# Tuning a minibinder against a Methylobacterium DUF2442 protein

The target is a DUF2442 domain-containing protein from Methylobacterium, possibly just one domain of the full protein. The site takes in its N-terminal helix, strand residues such as His75, Asp82 and Tyr84, and loops around Glu52, Pro69 and Thr93.

Target sequence: MDEEDYALATARGQARANEPRAVGARYLSVPDTLVVTLSTGMELHVPVARIEGLAQAAAEDLHEIEVSPAGTGLHFPRLDADVYVPGLLAGITGSARWMARLPAAQAPAA

The starting minibinder, 85 residues long: PPPTIVPLEVRRRDVESLRIRRYVGFVSIVVGGVVIEVHRRDAEDLFAPKIDARIASIEDLPDGRARVRIALPPGDYDVPPRPLR

A model of the two together, with the target as the first chain:
């Protein structure tokens, strides 16, 4: 493959901008929630207690969050922990073993 | 089981810019100003320890190119469109 094919593969990667990505993230201590702002204009609100690697963290360590270059990963420097954004979009907040131990989610009160 | 090898072909001059950032669920490879992401296909491992990725070899190719082989732990990965030269 020549330089033009390499440039095309690169351009296709950049053209994935339409896939949901994190453009920002913040931690809300009340109600103990990770909030991810997506490139779609929508927000994900994820209870930290459901997230492997974060569930036992002190709240003070959750406020500093770095977003990866393409918005697919979040890094928590104080914990050296990472969160995979496509996983969150699929409802996955930990390993299979972790997920199996989570309590069932509650339906919103009507 | 042997490591999974992801081959990249880049300009030899861009090899010095190559950076690997290890995340949970994917590896970010930045080379020549381009971000390449190799994603673990298995969702159950998305929050496991960071993917231990490393440069296994760099081989010079004709016409000012290089082949970089990135070694990943054994597994199924969603390999992006292969960047060449």
């Amino acid at each position: 493959m020549d330089e033009e094919d390499y440039a095309l593969a690169t351009a296709r990667g950049q053209a994935r901008a339409n896939e949901p990505r994190a453009v920002g993230a913040r931690y809300l201590s009340v109600p103990d929630t990770l909030v991810v702002t997506l490139s779609t204009g929508m927000e994900l609100h994820v209870p930290v207690a459901r997230i492997e690697g974060l569930a036992q963290a002190a709240a003070e360590d959750l406020h500093e969050i770095e977003v990866s270059p393409a918005g697919t990963g979040l890094h928590f420097p104080r914990l050296d922990a990472d969160v995979y954004v496509p996983g969150l979009l699929a409802g996955i907040t930990g390993s299979a073993r972790w997920m199996a131990r989570l309590p069932a989610a509650q339906a919103p009160a009507a | 089981p042997p490591p999974t090898i992801v081959p990249l072909e880049v300009r030899r001059r861009d090899v010095e810019s190559l950076r690997i950032r290890r995340y949970v669920g994917f590896v970010s490879i930045v080379v020549g100003g381009v971000v390449i992401e190799v994603h673990r296909r298995d969702a159950e491992d998305l929050f496991a320890p960071k993917i231990d990725a490393r440069i296994a070899s760099i081989e010079d190719l004709p016409d000012g190119r290089a082949r970089v082989r990135i070694a990943l732990p054994p597994g199924d990965y969603d390999v992006p469109p292969r960047p060449l030269r």

All structures and changes in binding here are predictions, and none is measured. A script picks the changes and makes each mutant from the working design, meaning the best one so far.

## 1. Val24His and Arg82Phe

The Val24His/Arg82Phe variant seems, by prediction, to bind more strongly than the starting design. The start has no reliable docked arrangement, so there are no old contacts to compare.

His24, in a binder loop, hydrogen bonds to the backbone of target Asp80. It also lies against target Asp82 and bonds to it through its own backbone. Histidine offers polar ring atoms that valine lacks, which plausibly suits this acidic patch. Phe82, another binder loop residue, makes no lasting contact. Neither change is tested alone, so the credit stays shared, and both enter the working design.

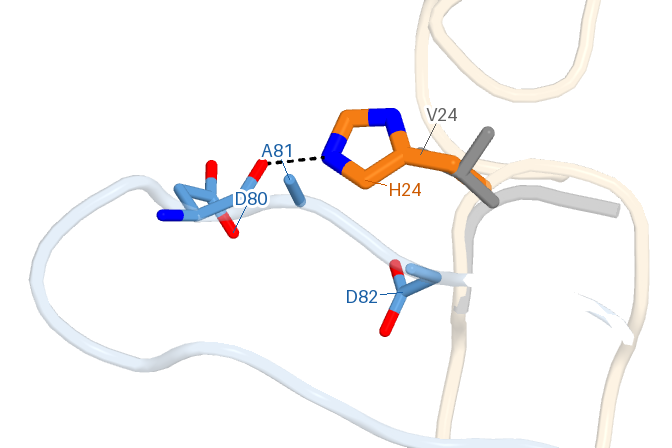
Val24His near target Asp80 and Asp82, with the old binder laid onto the new pose, the old side chain gray, the new one orange and target residues blue. The close-ups each come from a single predicted structure, whose polar contacts are dashed; the text counts only contacts that most of the models share.

## 2. Pro81Ile

The Pro81Ile variant is expected to keep about the affinity of the working design. Pro81, in the binder's C-terminal loop, has no regular partner. Isoleucine rests on Tyr6 and Ala9 of the target helix and forms a backbone hydrogen bond with Ala9, while binder Pro83 reaches target Thr10. The added contacts bring no clear benefit, so proline stays.

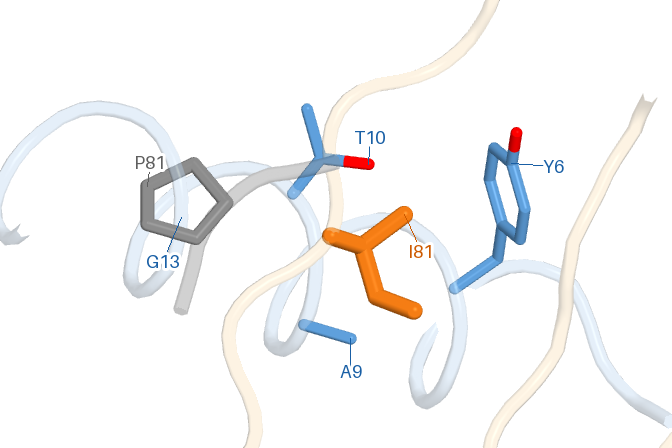
Pro81Ile beside target Tyr6, Ala9 and Thr10, with the old binder overlaid on the new pose.

## 3. Glu44Asp and Phe47Ile

Carrying Glu44Asp and Phe47Ile, the binder roughly matches the working design in modelled binding. Both positions lie in one binder loop. The shorter Asp44 still meets target Ser95, but Ile47 only grazes target Glu52 and Gly53, where the phenyl ring sat firmly. Binder Leu46 picks up target Thr93, perhaps offsetting that loss. Neither change is kept.

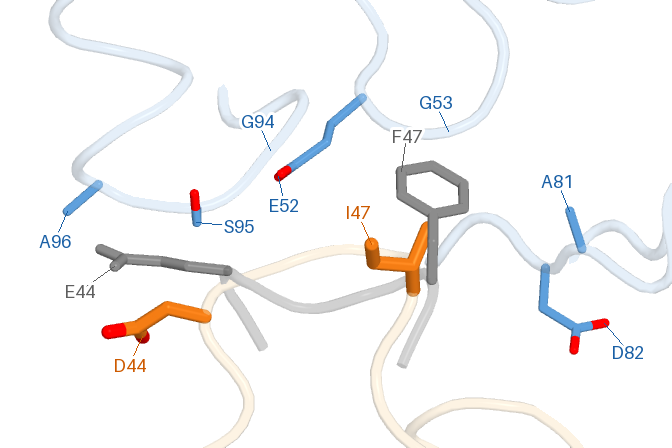
Glu44Asp and Phe47Ile with target Glu52, Gly53 and Ser95.

## 4. Glu44Lys and Phe47Leu

For Glu44Lys with Phe47Leu, the model reports essentially unaltered binding. Lys44 gives up the glutamate's contact with target Ser95, and Leu47 holds target Glu52 but not Gly53. Binder His39 gains packing and a hydrogen bond with target Thr72. Since even a charge reversal is tolerated in this pair, these loop positions probably contribute little at this stage. The working design is unchanged.

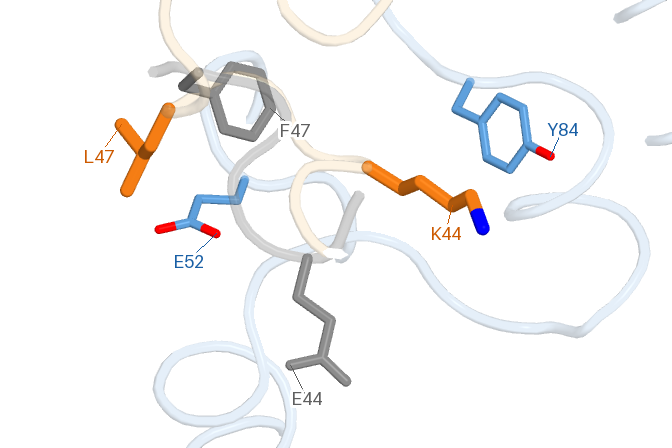
Glu44Lys and Phe47Leu near target Glu52 and Tyr84, with the old binder overlaid on the new pose.

## 5. Arg21Ser, Tyr23Arg and Val30Ser

If Arg21Ser, Tyr23Arg and Val30Ser go in together, the target is predicted to find a looser partner. On the binder's second strand, Ser21 cannot replace the arginine's salt bridge to target Glu66. On the third, Ser30 loses valine's contact with target Pro69.

In the loop between them, Tyr23 lies across target Ser68, His75 and Asp82. Arginine keeps the last two and adds a salt bridge to Asp82, but leaves Ser68. Binder Ser28 and Val35 also lose target Pro69 and Ala70, respectively. No single change can be blamed, and all three are dropped.

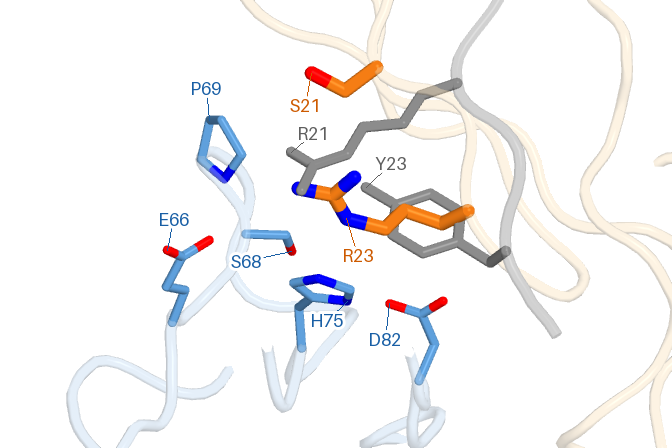
Tyr23Arg and Arg21Ser with target Glu66, Ser68, His75 and Asp82.

## 6. Tyr23Phe

It seems from the model that Tyr23Phe binds less strongly than the working design. Only the hydroxyl is removed. The ring still sits on target His75 and Asp82, but the contact with Ser68 goes, and a new hydrogen bond from binder His39 to target Thr72 does not make up the difference. The tyrosine's polar tip appears to matter, so it stays.

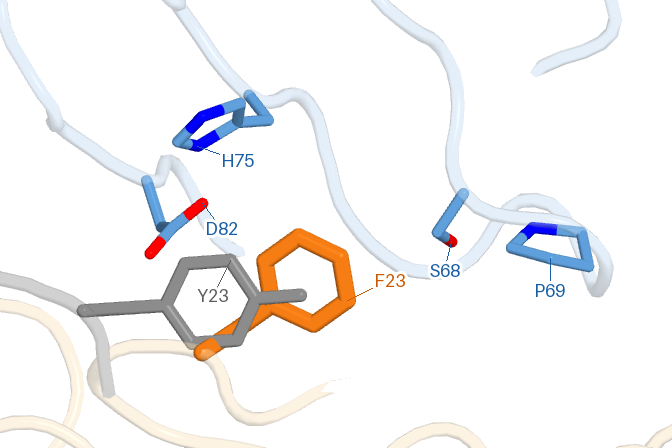
Tyr23Phe among target Ser68, His75 and Asp82.

## 7. Leu46Phe

The Leu46Phe variant should, by prediction, retain about the same affinity. Leu46 only brushes target Asp82 and Tyr84 from its loop, whereas the larger ring settles against target Ile51, Glu52, Asp82, Val83, Thr93 and Gly94. Meanwhile, binder His24 loses its bond to the target Asp80 backbone and gains one to Asp82, and binder Phe47 leaves target Gly53. Filling this space may simply trade one set of contacts for another. Leucine remains.

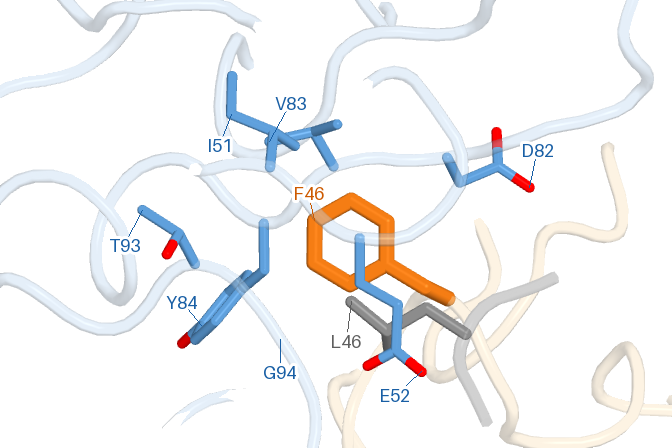
Leu46Phe with target Ile51, Glu52, Asp82, Val83, Thr93 and Gly94.

## 8. Tyr23Leu

With Tyr23Leu, the binder falls behind the working design in computed binding. Leucine retains target Asp82 but reaches neither Ser68 nor His75. Binder Ser28 also slips off target Pro69, although Leu46 gains a backbone hydrogen bond with target Asp82. A branched hydrophobic group is apparently a poor stand-in for the long, flat tyrosine, and the change is discarded.

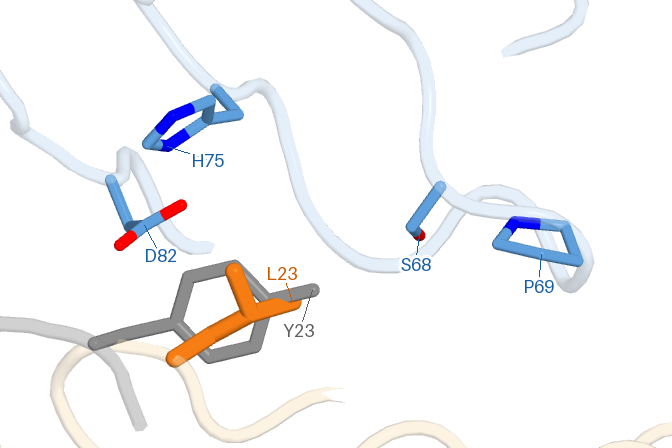
Tyr23Leu near target Ser68, Pro69, His75 and Asp82.

## 9. Tyr23Lys

The model's verdict on Tyr23Lys is severely impaired binding. Lysine might look like a natural partner for target Asp82, yet the mutant has no dependable pose, so its contacts cannot be read. Every replacement tried here gives up tyrosine's full span across target Ser68, His75 and Asp82, which suggests that ring and hydroxyl work together. Tyr23 is retained.

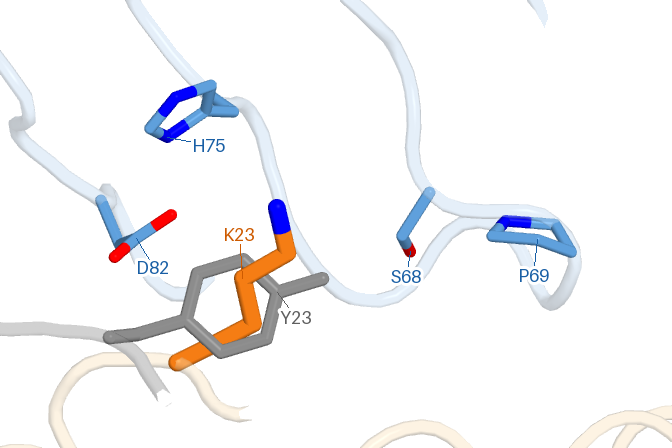
Tyr23Lys with target Ser68, His75 and Asp82.

## 10. Thr4Phe

Put Thr4Phe into the binder, and the target is expected to find it a tighter partner. Thr4, on the binder's first strand, has no consistent contact. Phenylalanine reaches Tyr6 and Ala9 on the target helix, and binder Val79 now meets target Thr10. An aromatic neighbor and a small alanine make a good seat for a phenyl ring, so covering that nonpolar surface is the likely benefit. Phe4 joins the working design.

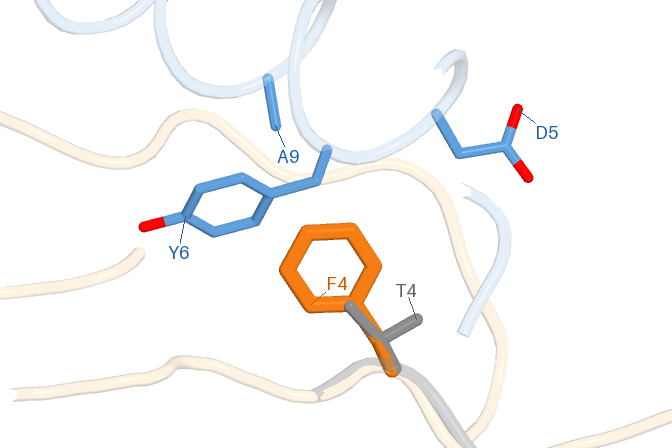
Thr4Phe beside target Asp5, Tyr6 and Ala9, with the old binder overlaid on the new pose.

## 11. Asp78Glu

The Asp78Glu variant appears in the model to bind about as strongly as the working design. Asp78, in the binder's C-terminal loop, forms salt bridges with target Arg12 and Arg16. The longer glutamate keeps the Arg16 bridge but merely leans on Arg12, and the backbone of binder Tyr77 loses its bond to that arginine. The exact charge pairing seems not to be critical. Aspartate stays in place.

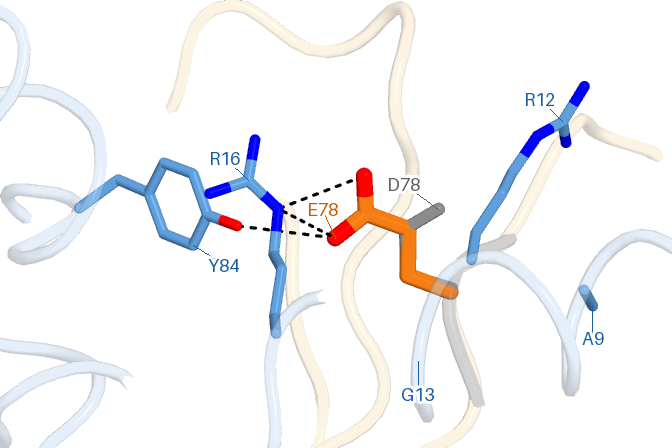
Asp78Glu facing target Arg12 and Arg16.

## 12. Val30Glu

The Val30Glu variant is predicted to gain affinity. Val30 rests on target Pro69, while the glutamate has no steady partner on the target. Binder Arg21 takes up contact with Pro69 and loses its salt bridge to target Glu66. Glu30 may act indirectly by repositioning that arginine, but the contacts do not really explain the gain. The change is carried forward.

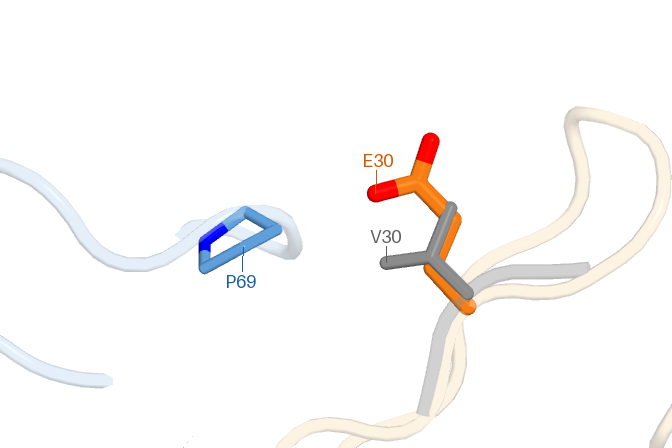
Val30Glu next to target Pro69.

## 13. Leu46Arg

Bearing Leu46Arg, the binder comes out level with the working design in predicted binding. Leucine skims target Asp82, and arginine does little more, lightly touching Asp82 and Tyr84. A like-charge approach between binder Asp45 and target Glu52 disappears, without an evident payoff. The change is not adopted.

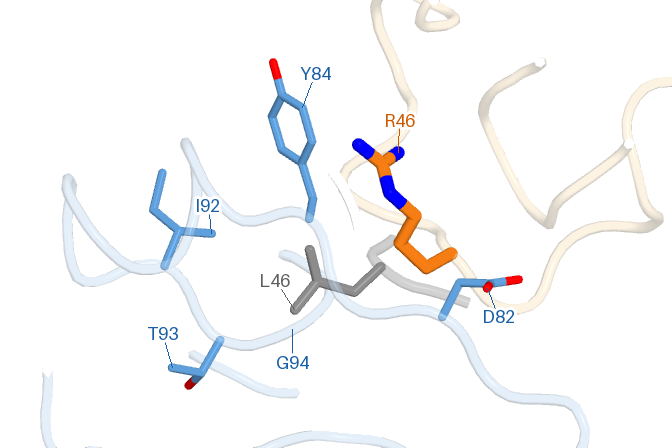
Leu46Arg near target Asp82, Tyr84 and Thr93.

## 14. Phe26Leu, Leu46Arg and Asp78Asn

Phe26Leu, Leu46Arg and Asp78Asn together give improved binding in the model. On the binder's third strand, Phe26 sits against target Ser68 and Gly73, which the smaller leucine only skirts. Arg46 now lies on target Glu52 and hydrogen bonds to the backbones of Glu52, Asp82 and Thr93, a good use of a guanidinium group's several donors. Asn78 trades the salt bridges to target Arg12 and Arg16 for a hydrogen bond to Arg12.

Elsewhere, binder Arg21 regains its salt bridge to target Glu66, binder Tyr23 bonds to that same glutamate, and binder Ala43 meets target Tyr84. The Asp45 approach to target Glu52 again disappears. Leu46Arg alone makes no clear predicted difference, so the gain apparently needs at least one of the other changes. All three enter the working design.

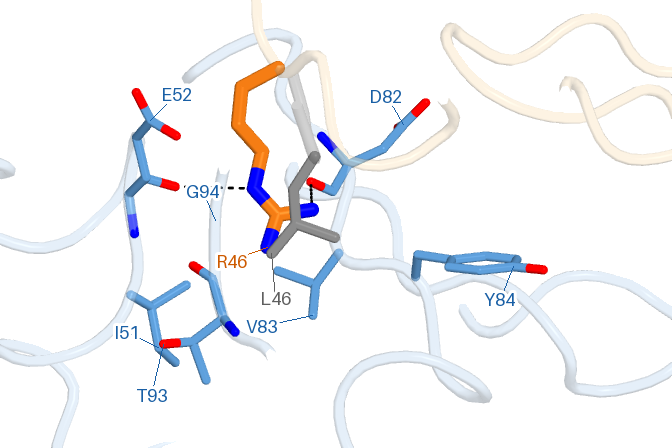
Leu46Arg with target Glu52, Asp82 and Thr93.

## 15. Ser28Arg and Phe47Tyr

If Ser28Arg and Phe47Tyr are added, the model expects a much looser partner for the target. Arg28, on the binder's third strand, contacts target Pro69 as serine did, and Tyr47 presses on target Glu52, which phenylalanine by now hardly touches.

The losses are elsewhere: binder Arg21 leaves target Pro69, and binder Tyr23 loses its bond to target Glu66. The binder's first strand also shifts, with Ile5 moving from target Met1 to Asp2. The bulky Arg28 may crowd its neighbors, but this pair cannot separate the two effects. Both changes are dropped.

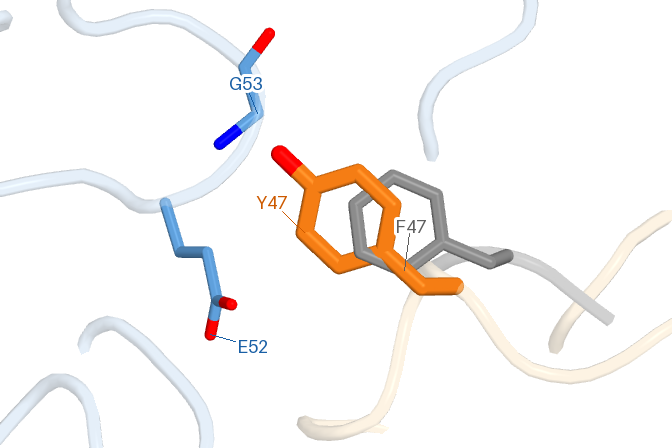
Phe47Tyr beside target Glu52 and Gly53.

## 16. Val35Leu

The Val35Leu variant seems to bind less strongly in the model than the working design. From the binder's fourth strand, both side chains touch target Pro69 and Ala70, so the contacts offer no explanation. Valine's preference for strands, or its more compact shape, could be responsible. Val35 is kept.

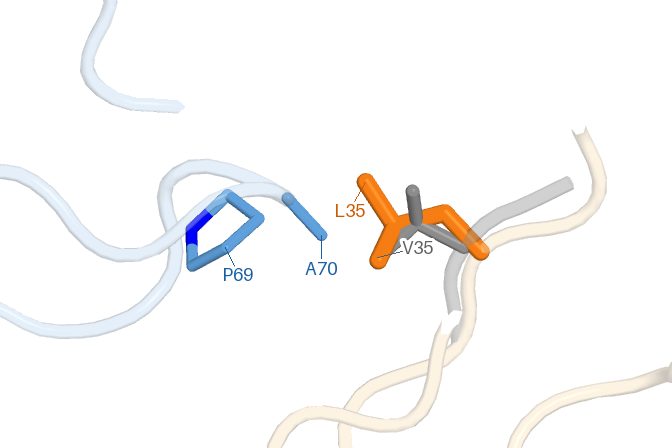
Val35Leu against target Pro69 and Ala70.

## 17. Pro80Thr

The Pro80Thr variant is expected to lose a great deal of affinity. Pro80, in the binder's C-terminal loop, is only just in contact with target Gly13. Threonine hydrogen bonds to that residue's backbone and rests on target Ala17. However, binder Ala43 and Glu44 lose target Tyr84 and Ile92, respectively, and binder Ile5 again moves from target Met1 to Asp2. Proline's rigidity may help position the binder across the whole site, and it stays.

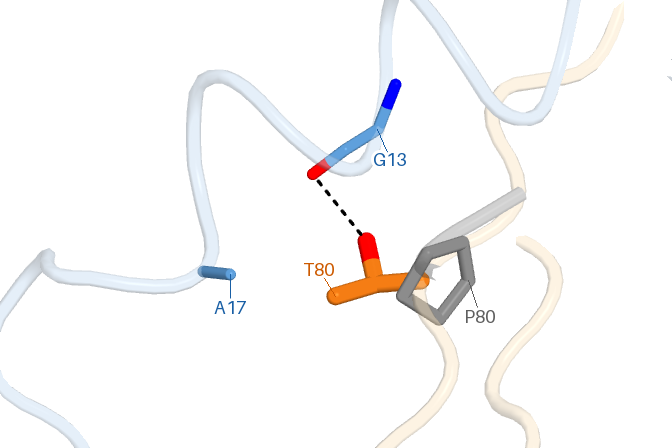
Pro80Thr beside target Gly13 and Ala17.

## What the predictions favor

The best design is mutant 14, which carries Thr4Phe, Val24His, Phe26Leu, Val30Glu, Leu46Arg, Asp78Asn and Arg82Phe. Its predicted binding is far better than that of the start, and its interface is modelled with confidence.

Final sequence: PPPFIVPLEVRRRDVESLRIRRYHGLVSIEVGGVVIEVHRRDAEDRFAPKIDARIASIEDLPDGRARVRIALPPGDYNVPPFPLR

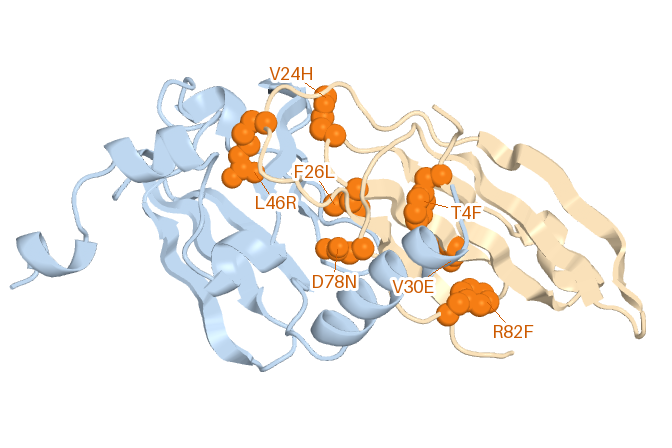
The final complex, with the target pale blue, the binder pale orange and side chains that differ from the start as orange spheres.

On the target helix, the predictions favor nonpolar cover, with an aromatic ring at binder position 4 and Val79 both lying on Tyr6 and Ala9. Target Arg12 accepts a neutral hydrogen-bonding partner at position 78, so an acid is not required.

At the center, they favor tyrosine at binder position 23, spanning target Ser68, His75 and Asp82 and bonding to Glu66. Binder Arg21 also pairs with Glu66, while His24 and Lys50 engage target Asp80. Around target Pro69, compact Ser28 and Val35 fit, with binder Glu37 and His39 bonding to nearby Thr72. Position 30 does better as glutamate than valine, for unclear reasons. Arginine at position 46 can bond to the target backbone, though only in the company of Leu26 and Asn78 among these mutants.

The predictions argue against replacing Tyr23, putting leucine at 35 or threonine at 80, and combining Arg28 with Tyr47. Extra contacts alone are a poor guide, since Ile81 and Phe46 both add them without a predicted gain.